Researcher: The target is 7,8-dihydroneopterin aldolase from Actinomycetota: MMQGSDLIEVRGLKLRGRIGVTADERSQDQPLVISIAARLDTRAASTTDDLTATLDYEEVVRQISKIVSSEAYSLIETLADRIARTILEHAYVEDVWVRVAKPEAPLAEEVEEVAVEITRSREDLGPPR

The starting nanobody is: QVQLQESGGGLVQAGGSLRLSCAVSGITGRVYAAYWYRQAPGKQRELVAIIYSIGFTFYADSAKGRFTISRDNTKNTVYLQMDNLKPEDTAVYYCNADYKGRDYWGQGTQVTVSS

Structure prediction before any mutation:
Amino acid sequence: MMQGSDLIEVRGLKLRGRIGVTADERSQDQPLVISIAARLDTRAASTTDDLTATLDYEEVVRQISKIVSSEAYSLIETLADRIARTILEHAYVEDVWVRVAKPEAPLAEEVEEVAVEITRSREDLGPPR
Amino acid sequence: QVQLQESGGGLVQAGGSLRLSCAVSGITGRVYAAYWYRQAPGKQRELVAIIYSIGFTFYADSAKGRFTISRDNTKNTVYLQMDNLKPEDTAVYYCNADYKGRDYWGQGTQVTVSS
Repeated sequence: MMQGSDLIEVRGLKLRGRIGVTADERSQDQPLVISIAARLDTRAASTTDDLTATLDYEEVVRQISKIVSSEAYSLIETLADRIARTILEHAYVEDVWVRVAKPEAPLAEEVEEVAVEITRSREDLGPPR
Repeated sequence: QVQLQESGGGLVQAGGSLRLSCAVSGITGRVYAAYWYRQAPGKQRELVAIIYSIGFTFYADSAKGRFTISRDNTKNTVYLQMDNLKPEDTAVYYCNADYKGRDYWGQGTQVTVSS
């Protein structure tokens, strides 16, 4: 949790999840590295003085962990989008950056990792529901 | 092996500008997040700005509207453009980056703003 900041940041969260385009890839856990940065709307936060003081990174980490563990995904883009949308459900989050990396991607070429980075805003989700 | 080197600090009059650079070496690829911090004598180190690899940025309140963080991925260099400098901006400025789960810090560059 960033002190005195309108930002929540989680860097390099190491999880394991089932992800990949093939059924074999989805049948076993793979290492994933997940980072997020969520900007809070400080104007909205100033109307409920307890929420921003009580919100911490542990809640965000638990939500990300649950998303990763609860389902198997074909595309890391889908996982990144799901994480972003879940973080945006927090009332004060204005936009979010999400990075999801597969450091052990099964490619014929030698690469260090395959990763997706996205940004999403409350406006990107369309009208509130 | 991984090294961050700041440059561009110095003495400047109030109202002036400086551009800090942070060159990152010893890596393959790029850092996906870079930070500028500053620390004035007797004060706690404070965040100034963050830039992520796809241009998502964050600024501390003290920096908004006056400072701009940017990066050149081809040179693995992060910049902090500081405009309309005030004596309160006097501090050692540090570059920080996260690379493969580890934090790396530069040695810092002194910025002194005279009135």

Modeller: All structures and binding outcomes here are computed predictions, with none measured experimentally.

Researcher: Numbering each chain sequentially, what does Tyr99Leu do in the binder's CDR3?

Modeller: Predicted affinity is essentially unchanged. Neither tyrosine nor leucine makes a lasting contact with the target, which probably explains why the ring is dispensable. The starting design remains the baseline.

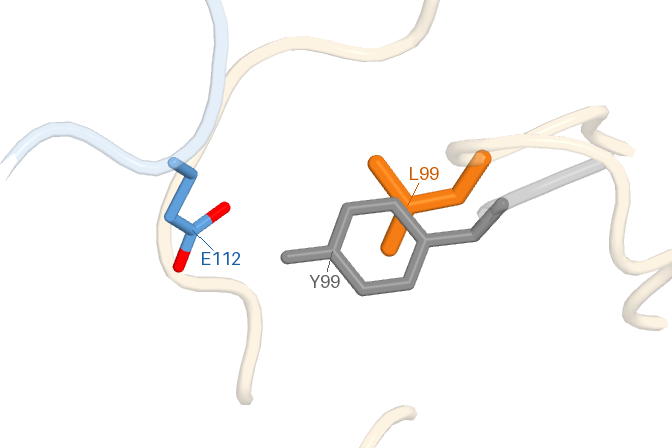
Tyr99Leu with target Glu112, showing the old side chain in gray, the new one in orange and the target in blue. The close-ups each come from a single predicted structure, whose polar contacts are dashed; the text follows the consensus of the predictions, so the two can differ.

Researcher: What about Tyr35Phe/Ile54Gly, in CDR1 and CDR2?

Modeller: This mutant is predicted to bind far more weakly and cannot be placed reliably. Phenylalanine lacks the hydroxyl that lets Tyr35 hydrogen-bond to target Glu9 and Arg11. Glycine removes the side chain resting against target Trp97, Glu117, Ile118 and Thr119. Either loss could be responsible.

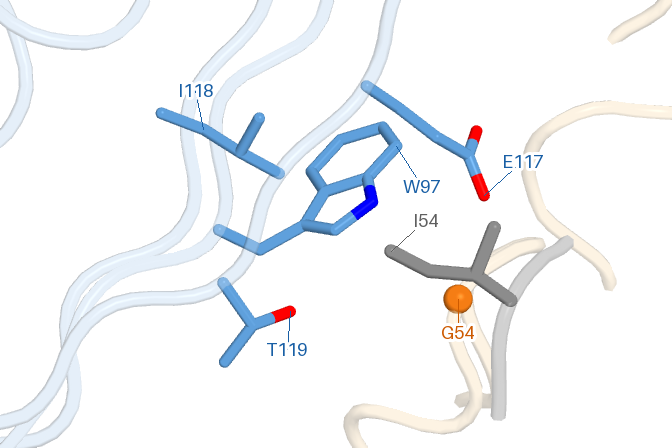
Ile54Gly with target Trp97, Glu117, Ile118 and Thr119.

Researcher: And Tyr32Thr/Ile54Leu, in the same loops?

Modeller: Predicted affinity increases, making this the new baseline. Tyr32 lies against target Arg99, whereas the smaller threonine meets Trp97. Leu54 gives up isoleucine's contact with Trp97 but keeps target Glu117, Ile118 and Thr119. The pair may fit these strands better, though neither mutation can be credited alone.

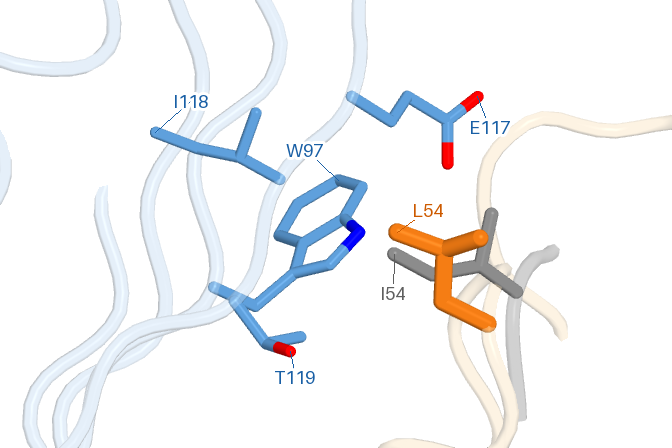
Ile54Leu with target Trp97, Glu117, Ile118 and Thr119.

Researcher: How does Tyr52Asp/Phe58Pro fare in CDR2?

Modeller: It is predicted to bind more weakly, with an uncertain placement. In the baseline, Tyr52 hydrogen-bonds to target Glu9 and touches Ala37 and Trp97, while Phe58 covers target Asp6 and Leu7. Aspartate may repel Glu9, and proline removes an aromatic surface and could distort the backbone.

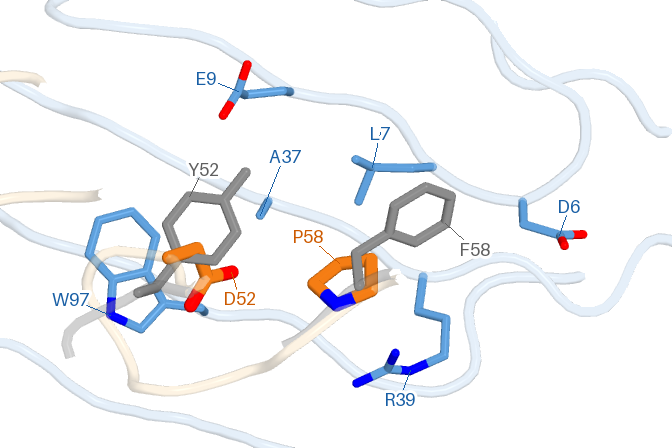
Tyr52Asp/Phe58Pro laid onto the baseline pose, with target Asp6, Leu7, Glu9 and Trp97.

Researcher: What happens with Thr32Ala in CDR1?

Modeller: Predicted affinity stays about level. Threonine touches target Trp97, while alanine has no persistent partner, so that contact appears to contribute little. The baseline keeps Thr32.

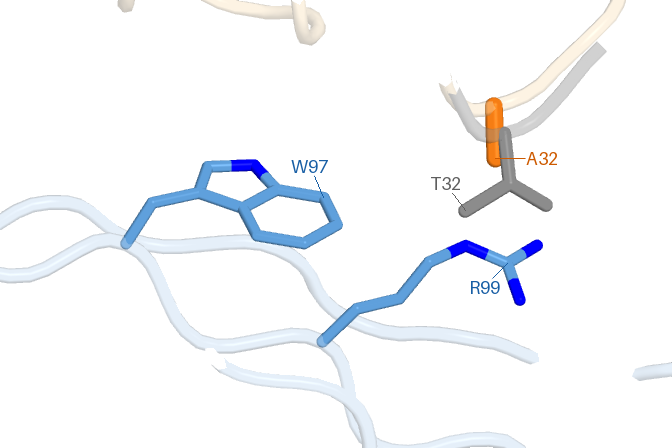
Thr32Ala with target Trp97 and Arg99.

Researcher: What does Tyr52Phe/Leu54Ser do?

Modeller: Predicted affinity decreases sharply, and no dependable binding arrangement emerges. Phenylalanine keeps the ring but cannot make tyrosine's hydrogen bond to target Glu9. Serine offers a small polar group where leucine spans target Glu117, Ile118 and Thr119. This mutant cannot separate the two effects.

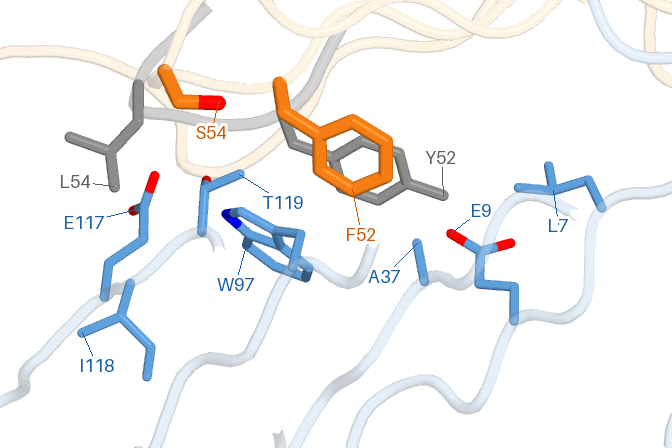
Tyr52Phe/Leu54Ser with target Glu9, Trp97, Glu117 and Thr119.

Researcher: And Tyr52Gly/Thr57Ser, also in CDR2?

Modeller: The mutant is predicted to bind much more weakly, and its position is unresolved. Glycine removes both the hydrogen bond to target Glu9 and the ring against Ala37 and Trp97. Thr57 bonds to target Arg39 through its backbone, which serine could also do, so Tyr52Gly is the likelier cause, though it is not isolated.

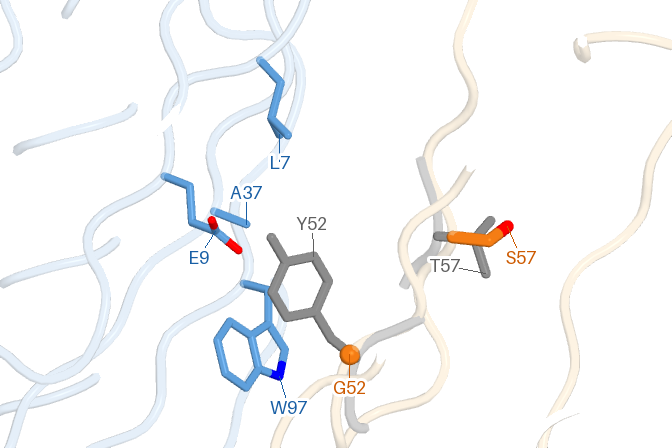
Tyr52Gly/Thr57Ser laid onto the baseline pose, with target Leu7, Glu9, Ala37 and Trp97.

Researcher: What about Thr32Arg/Phe56Tyr, spanning CDR1 and CDR2?

Modeller: Predicted affinity decreases greatly, leaving no trustworthy view of the new contacts. Phe56 normally nestles among target Ala37, Arg39, Asp95, Val96, Trp97 and Thr119, where an added hydroxyl may be hard to accommodate. A long, charged arginine could also fit poorly where Thr32 meets target Trp97.

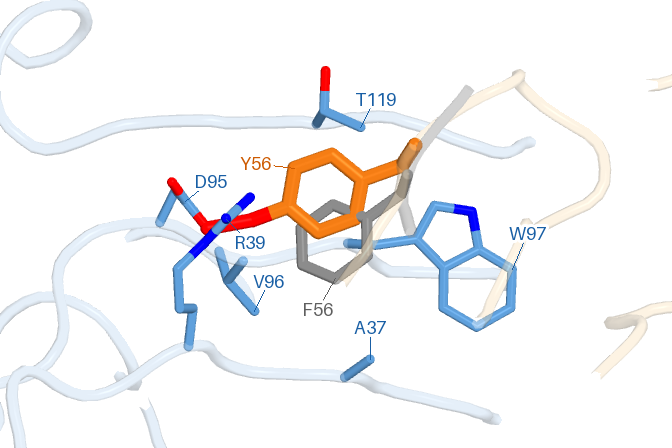
Phe56Tyr with target Ala37, Arg39, Asp95, Val96, Trp97 and Thr119.

Researcher: How does Ser53Ala/Phe56Asn compare?

Modeller: It is predicted to bind far more weakly than the baseline, without settling convincingly on the target. Alanine removes the CDR2 hydroxyl that bonds to target Glu117. Asparagine replaces the broad ring of Phe56 with a small polar amide, probably leaving the patch around target Val96 and Trp97 poorly covered. Both may contribute.

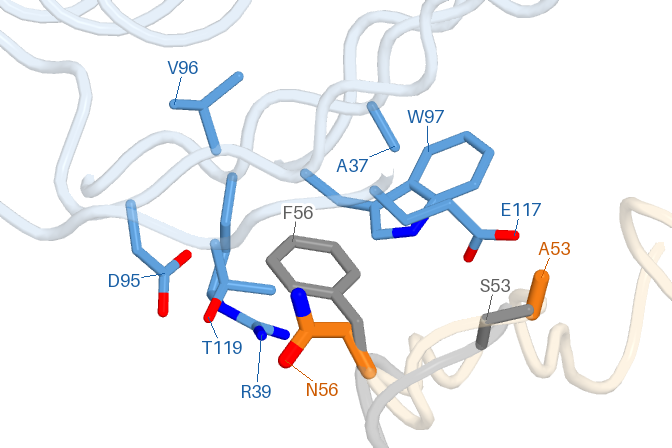
Ser53Ala/Phe56Asn laid onto the baseline pose, with target Arg39, Val96, Trp97 and Glu117.

Researcher: What does Leu54Ser do alone?

Modeller: Predicted affinity decreases steeply, and the binder's placement becomes unreliable. Leucine's nonpolar bulk against target Glu117, Ile118 and Thr119 seems important, since even polar residues offer carbon surfaces to rest on. This mutation could account for the Tyr52Phe/Leu54Ser result, so the value of the Tyr52 hydroxyl remains unknown.

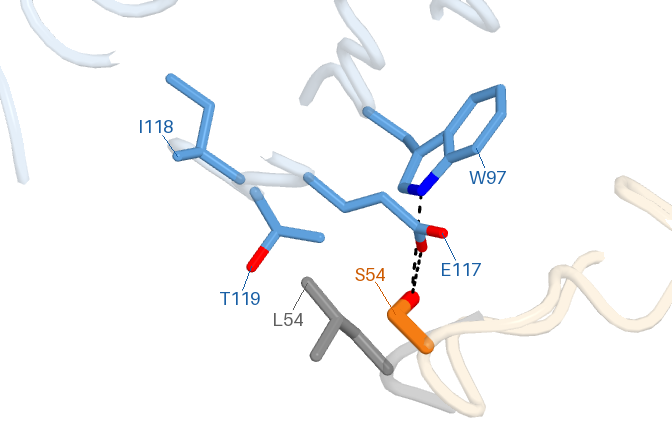
Leu54Ser with target Trp97, Glu117, Ile118 and Thr119.

Researcher: And Tyr52Pro/Leu54Thr?

Modeller: This pair is predicted to bind much more weakly, with no clear docking geometry. Proline cannot reproduce tyrosine's hydrogen bond to target Glu9 or its aromatic contact with Trp97, and it may bend CDR2. Threonine is shorter and more polar than leucine, so it probably covers the target's Glu117 to Thr119 stretch less well.

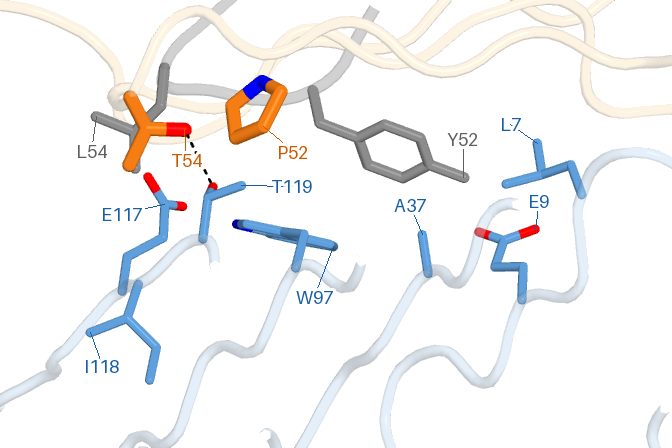
Tyr52Pro/Leu54Thr with target Glu9, Trp97, Glu117 and Thr119.

Researcher: What happens with Ser53Thr/Phe58Trp?

Modeller: The mutant is predicted to bind more tightly and becomes the baseline. Thr53 keeps serine's hydrogen bond to target Glu117, rests against that residue and adds a hydrogen bond to Trp97. Trp58 still touches target Leu7, though it lacks phenylalanine's contact with Asp6 here. The visible gains are at binder position 53, but either mutation could drive the result.

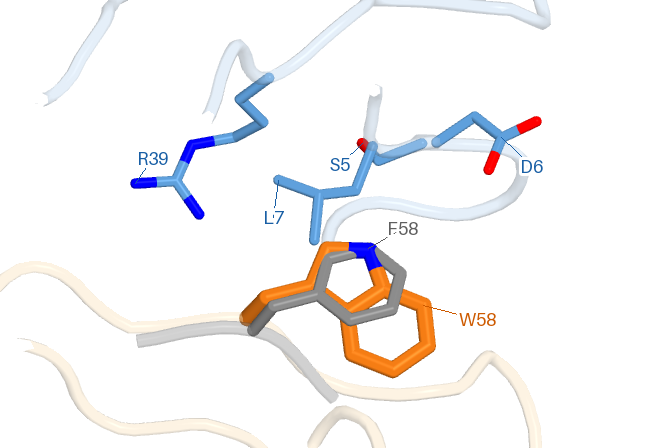
Phe58Trp with target Ser5, Asp6, Leu7 and Arg39.

Researcher: How does Phe56Leu/Thr57Lys fare?

Modeller: There is a large decrease in predicted affinity, and the new contacts cannot be assigned. Leucine is nonpolar but lacks the flat face that Phe56 presents to the patch around target Trp97. Lysine brings a positive charge to the position whose backbone bonds to target Arg39, so repulsion may add to poorer packing.

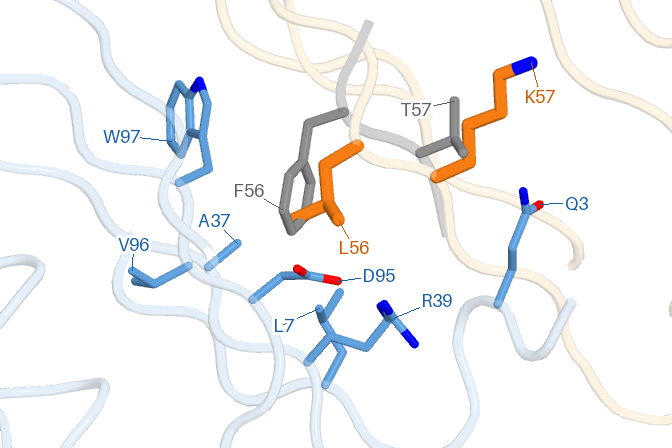
Phe56Leu/Thr57Lys with target Leu7, Arg39, Asp95 and Trp97.

Researcher: What about Leu54His?

Modeller: Predicted affinity decreases. Histidine only grazes target Glu117, whereas leucine lies along Glu117, Ile118 and Thr119. The hydrogen bond from binder Tyr35 to target Arg11 also disappears. A rigid, polar ring seems to suit this spot poorly and may shift the wider interface.

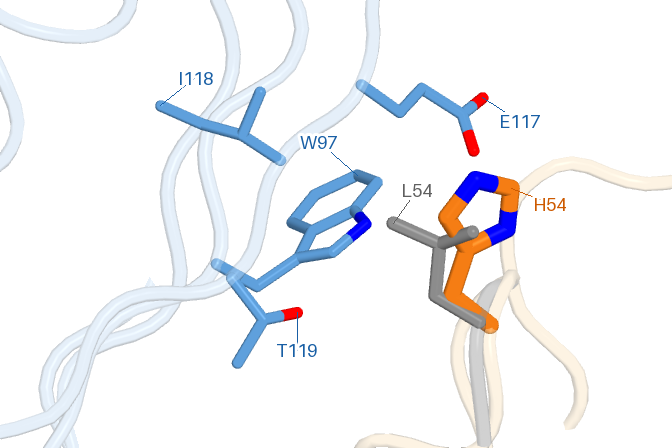
Leu54His with target Trp97, Glu117, Ile118 and Thr119.

Researcher: And Thr32Leu/Phe56Tyr?

Modeller: It is predicted to bind more weakly. Leu32 retains the contact with target Trp97. Tyr56 keeps phenylalanine's neighbours and adds hydrogen bonds to target Asp95 and the backbones of Arg39 and Asp95. However, binder Thr53 loses its bond to Trp97 and its packing against Glu117, and binder Leu54 leaves Thr119. The new bonds may come at the expense of nearby fit, although Leu32 could share the responsibility.

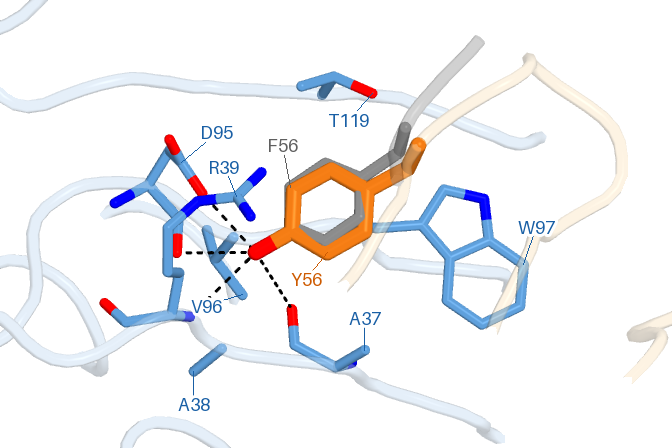
Phe56Tyr with target Arg39, Asp95, Trp97 and Thr119.

Researcher: What does Leu54Val do?

Modeller: With valine, predicted affinity decreases. Leucine's contacts with target Glu117, Ile118 and Thr119 give way to glancing ones with Trp97, Glu117 and Thr119, and binder Thr53 loses its hydrogen bond to Trp97. Valine is nonpolar but shorter, suggesting that this position needs reach as well.

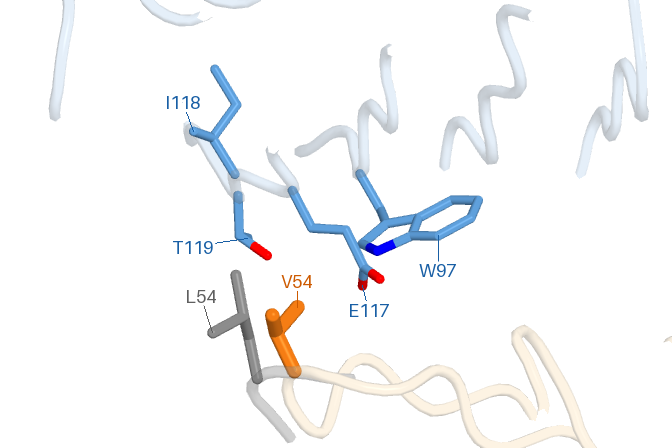
Leu54Val with target Trp97, Glu117, Ile118 and Thr119.

Researcher: How does Asp98Tyr fare in CDR3?

Modeller: Predicted affinity increases, and the mutation joins the baseline. Aspartate only brushes target Arg11 despite their opposite charges, whereas tyrosine lies against it. An aromatic ring can cover arginine's long side chain and flat charged group. That plausibly outweighs binder Tyr35 losing its own packing against Arg11.

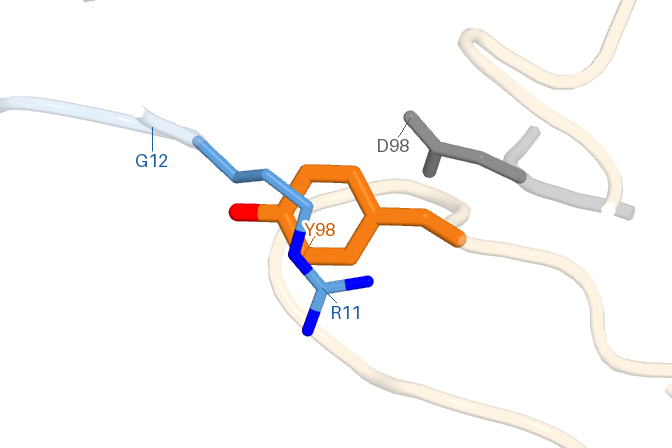
Asp98Tyr with target Arg11 and Gly12.

Researcher: Which design is best overall?

Modeller: The one carrying Tyr32Thr/Ser53Thr/Ile54Leu/Phe58Trp/Asp98Tyr. It is predicted to bind far more tightly than the starting nanobody, with moderate confidence in its interface. Its sequence is: QVQLQESGGGLVQAGGSLRLSCAVSGITGRVTAAYWYRQAPGKQRELVAIIYTLGFTWYADSAKGRFTISRDNTKNTVYLQMDNLKPEDTAVYYCNAYYKGRDYWGQGTQVTVSS

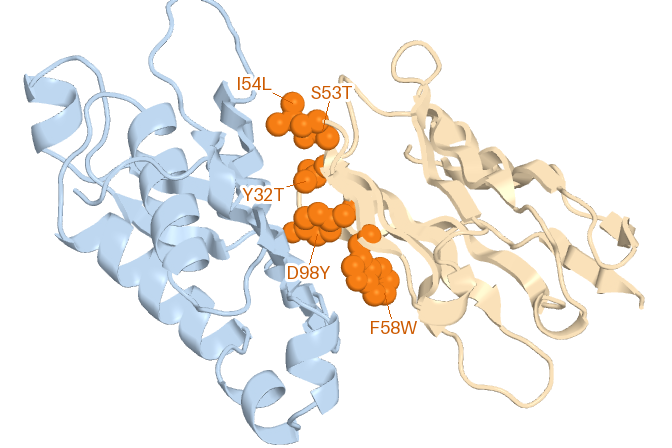
The final complex, with the target pale blue, the binder pale orange and side chains that differ from the start as orange spheres.

Researcher: What does this target want from a binder?

Modeller: The predictions favor a CDR2 that fits closely over the target strands around Trp97. The clearest preference is at binder position 54, for a nonpolar side chain with leucine's reach toward target Glu117, Ile118 and Thr119. Paired mutations also support Tyr52 bonding to target Glu9, Phe56 covering the patch between target Arg39 and Trp97, and Thr53 bonding to target Trp97 and Glu117. They favor an aromatic residue at binder position 58, where the final design's tryptophan touches target Leu7 and Asp6 and hydrogen-bonds to the latter.

Around that core, the predictions favor Tyr98 against target Arg11. The best design also keeps Tyr35 bonded to target Glu9 and Arg11, and salt bridges from binder Lys64, Lys100 and Asp103 to target Asp6, Glu112 and Arg11, respectively, though no mutant tests those bridges. Binder position 32 tolerates alanine, and 99 tolerates leucine.

The predictions argue against short or polar residues at binder position 54 and, less directly, against removing the rings at 52, 56 and 58 or adding a hydroxyl at 56. Extra hydrogen bonds need not increase predicted affinity when neighbouring contacts are lost.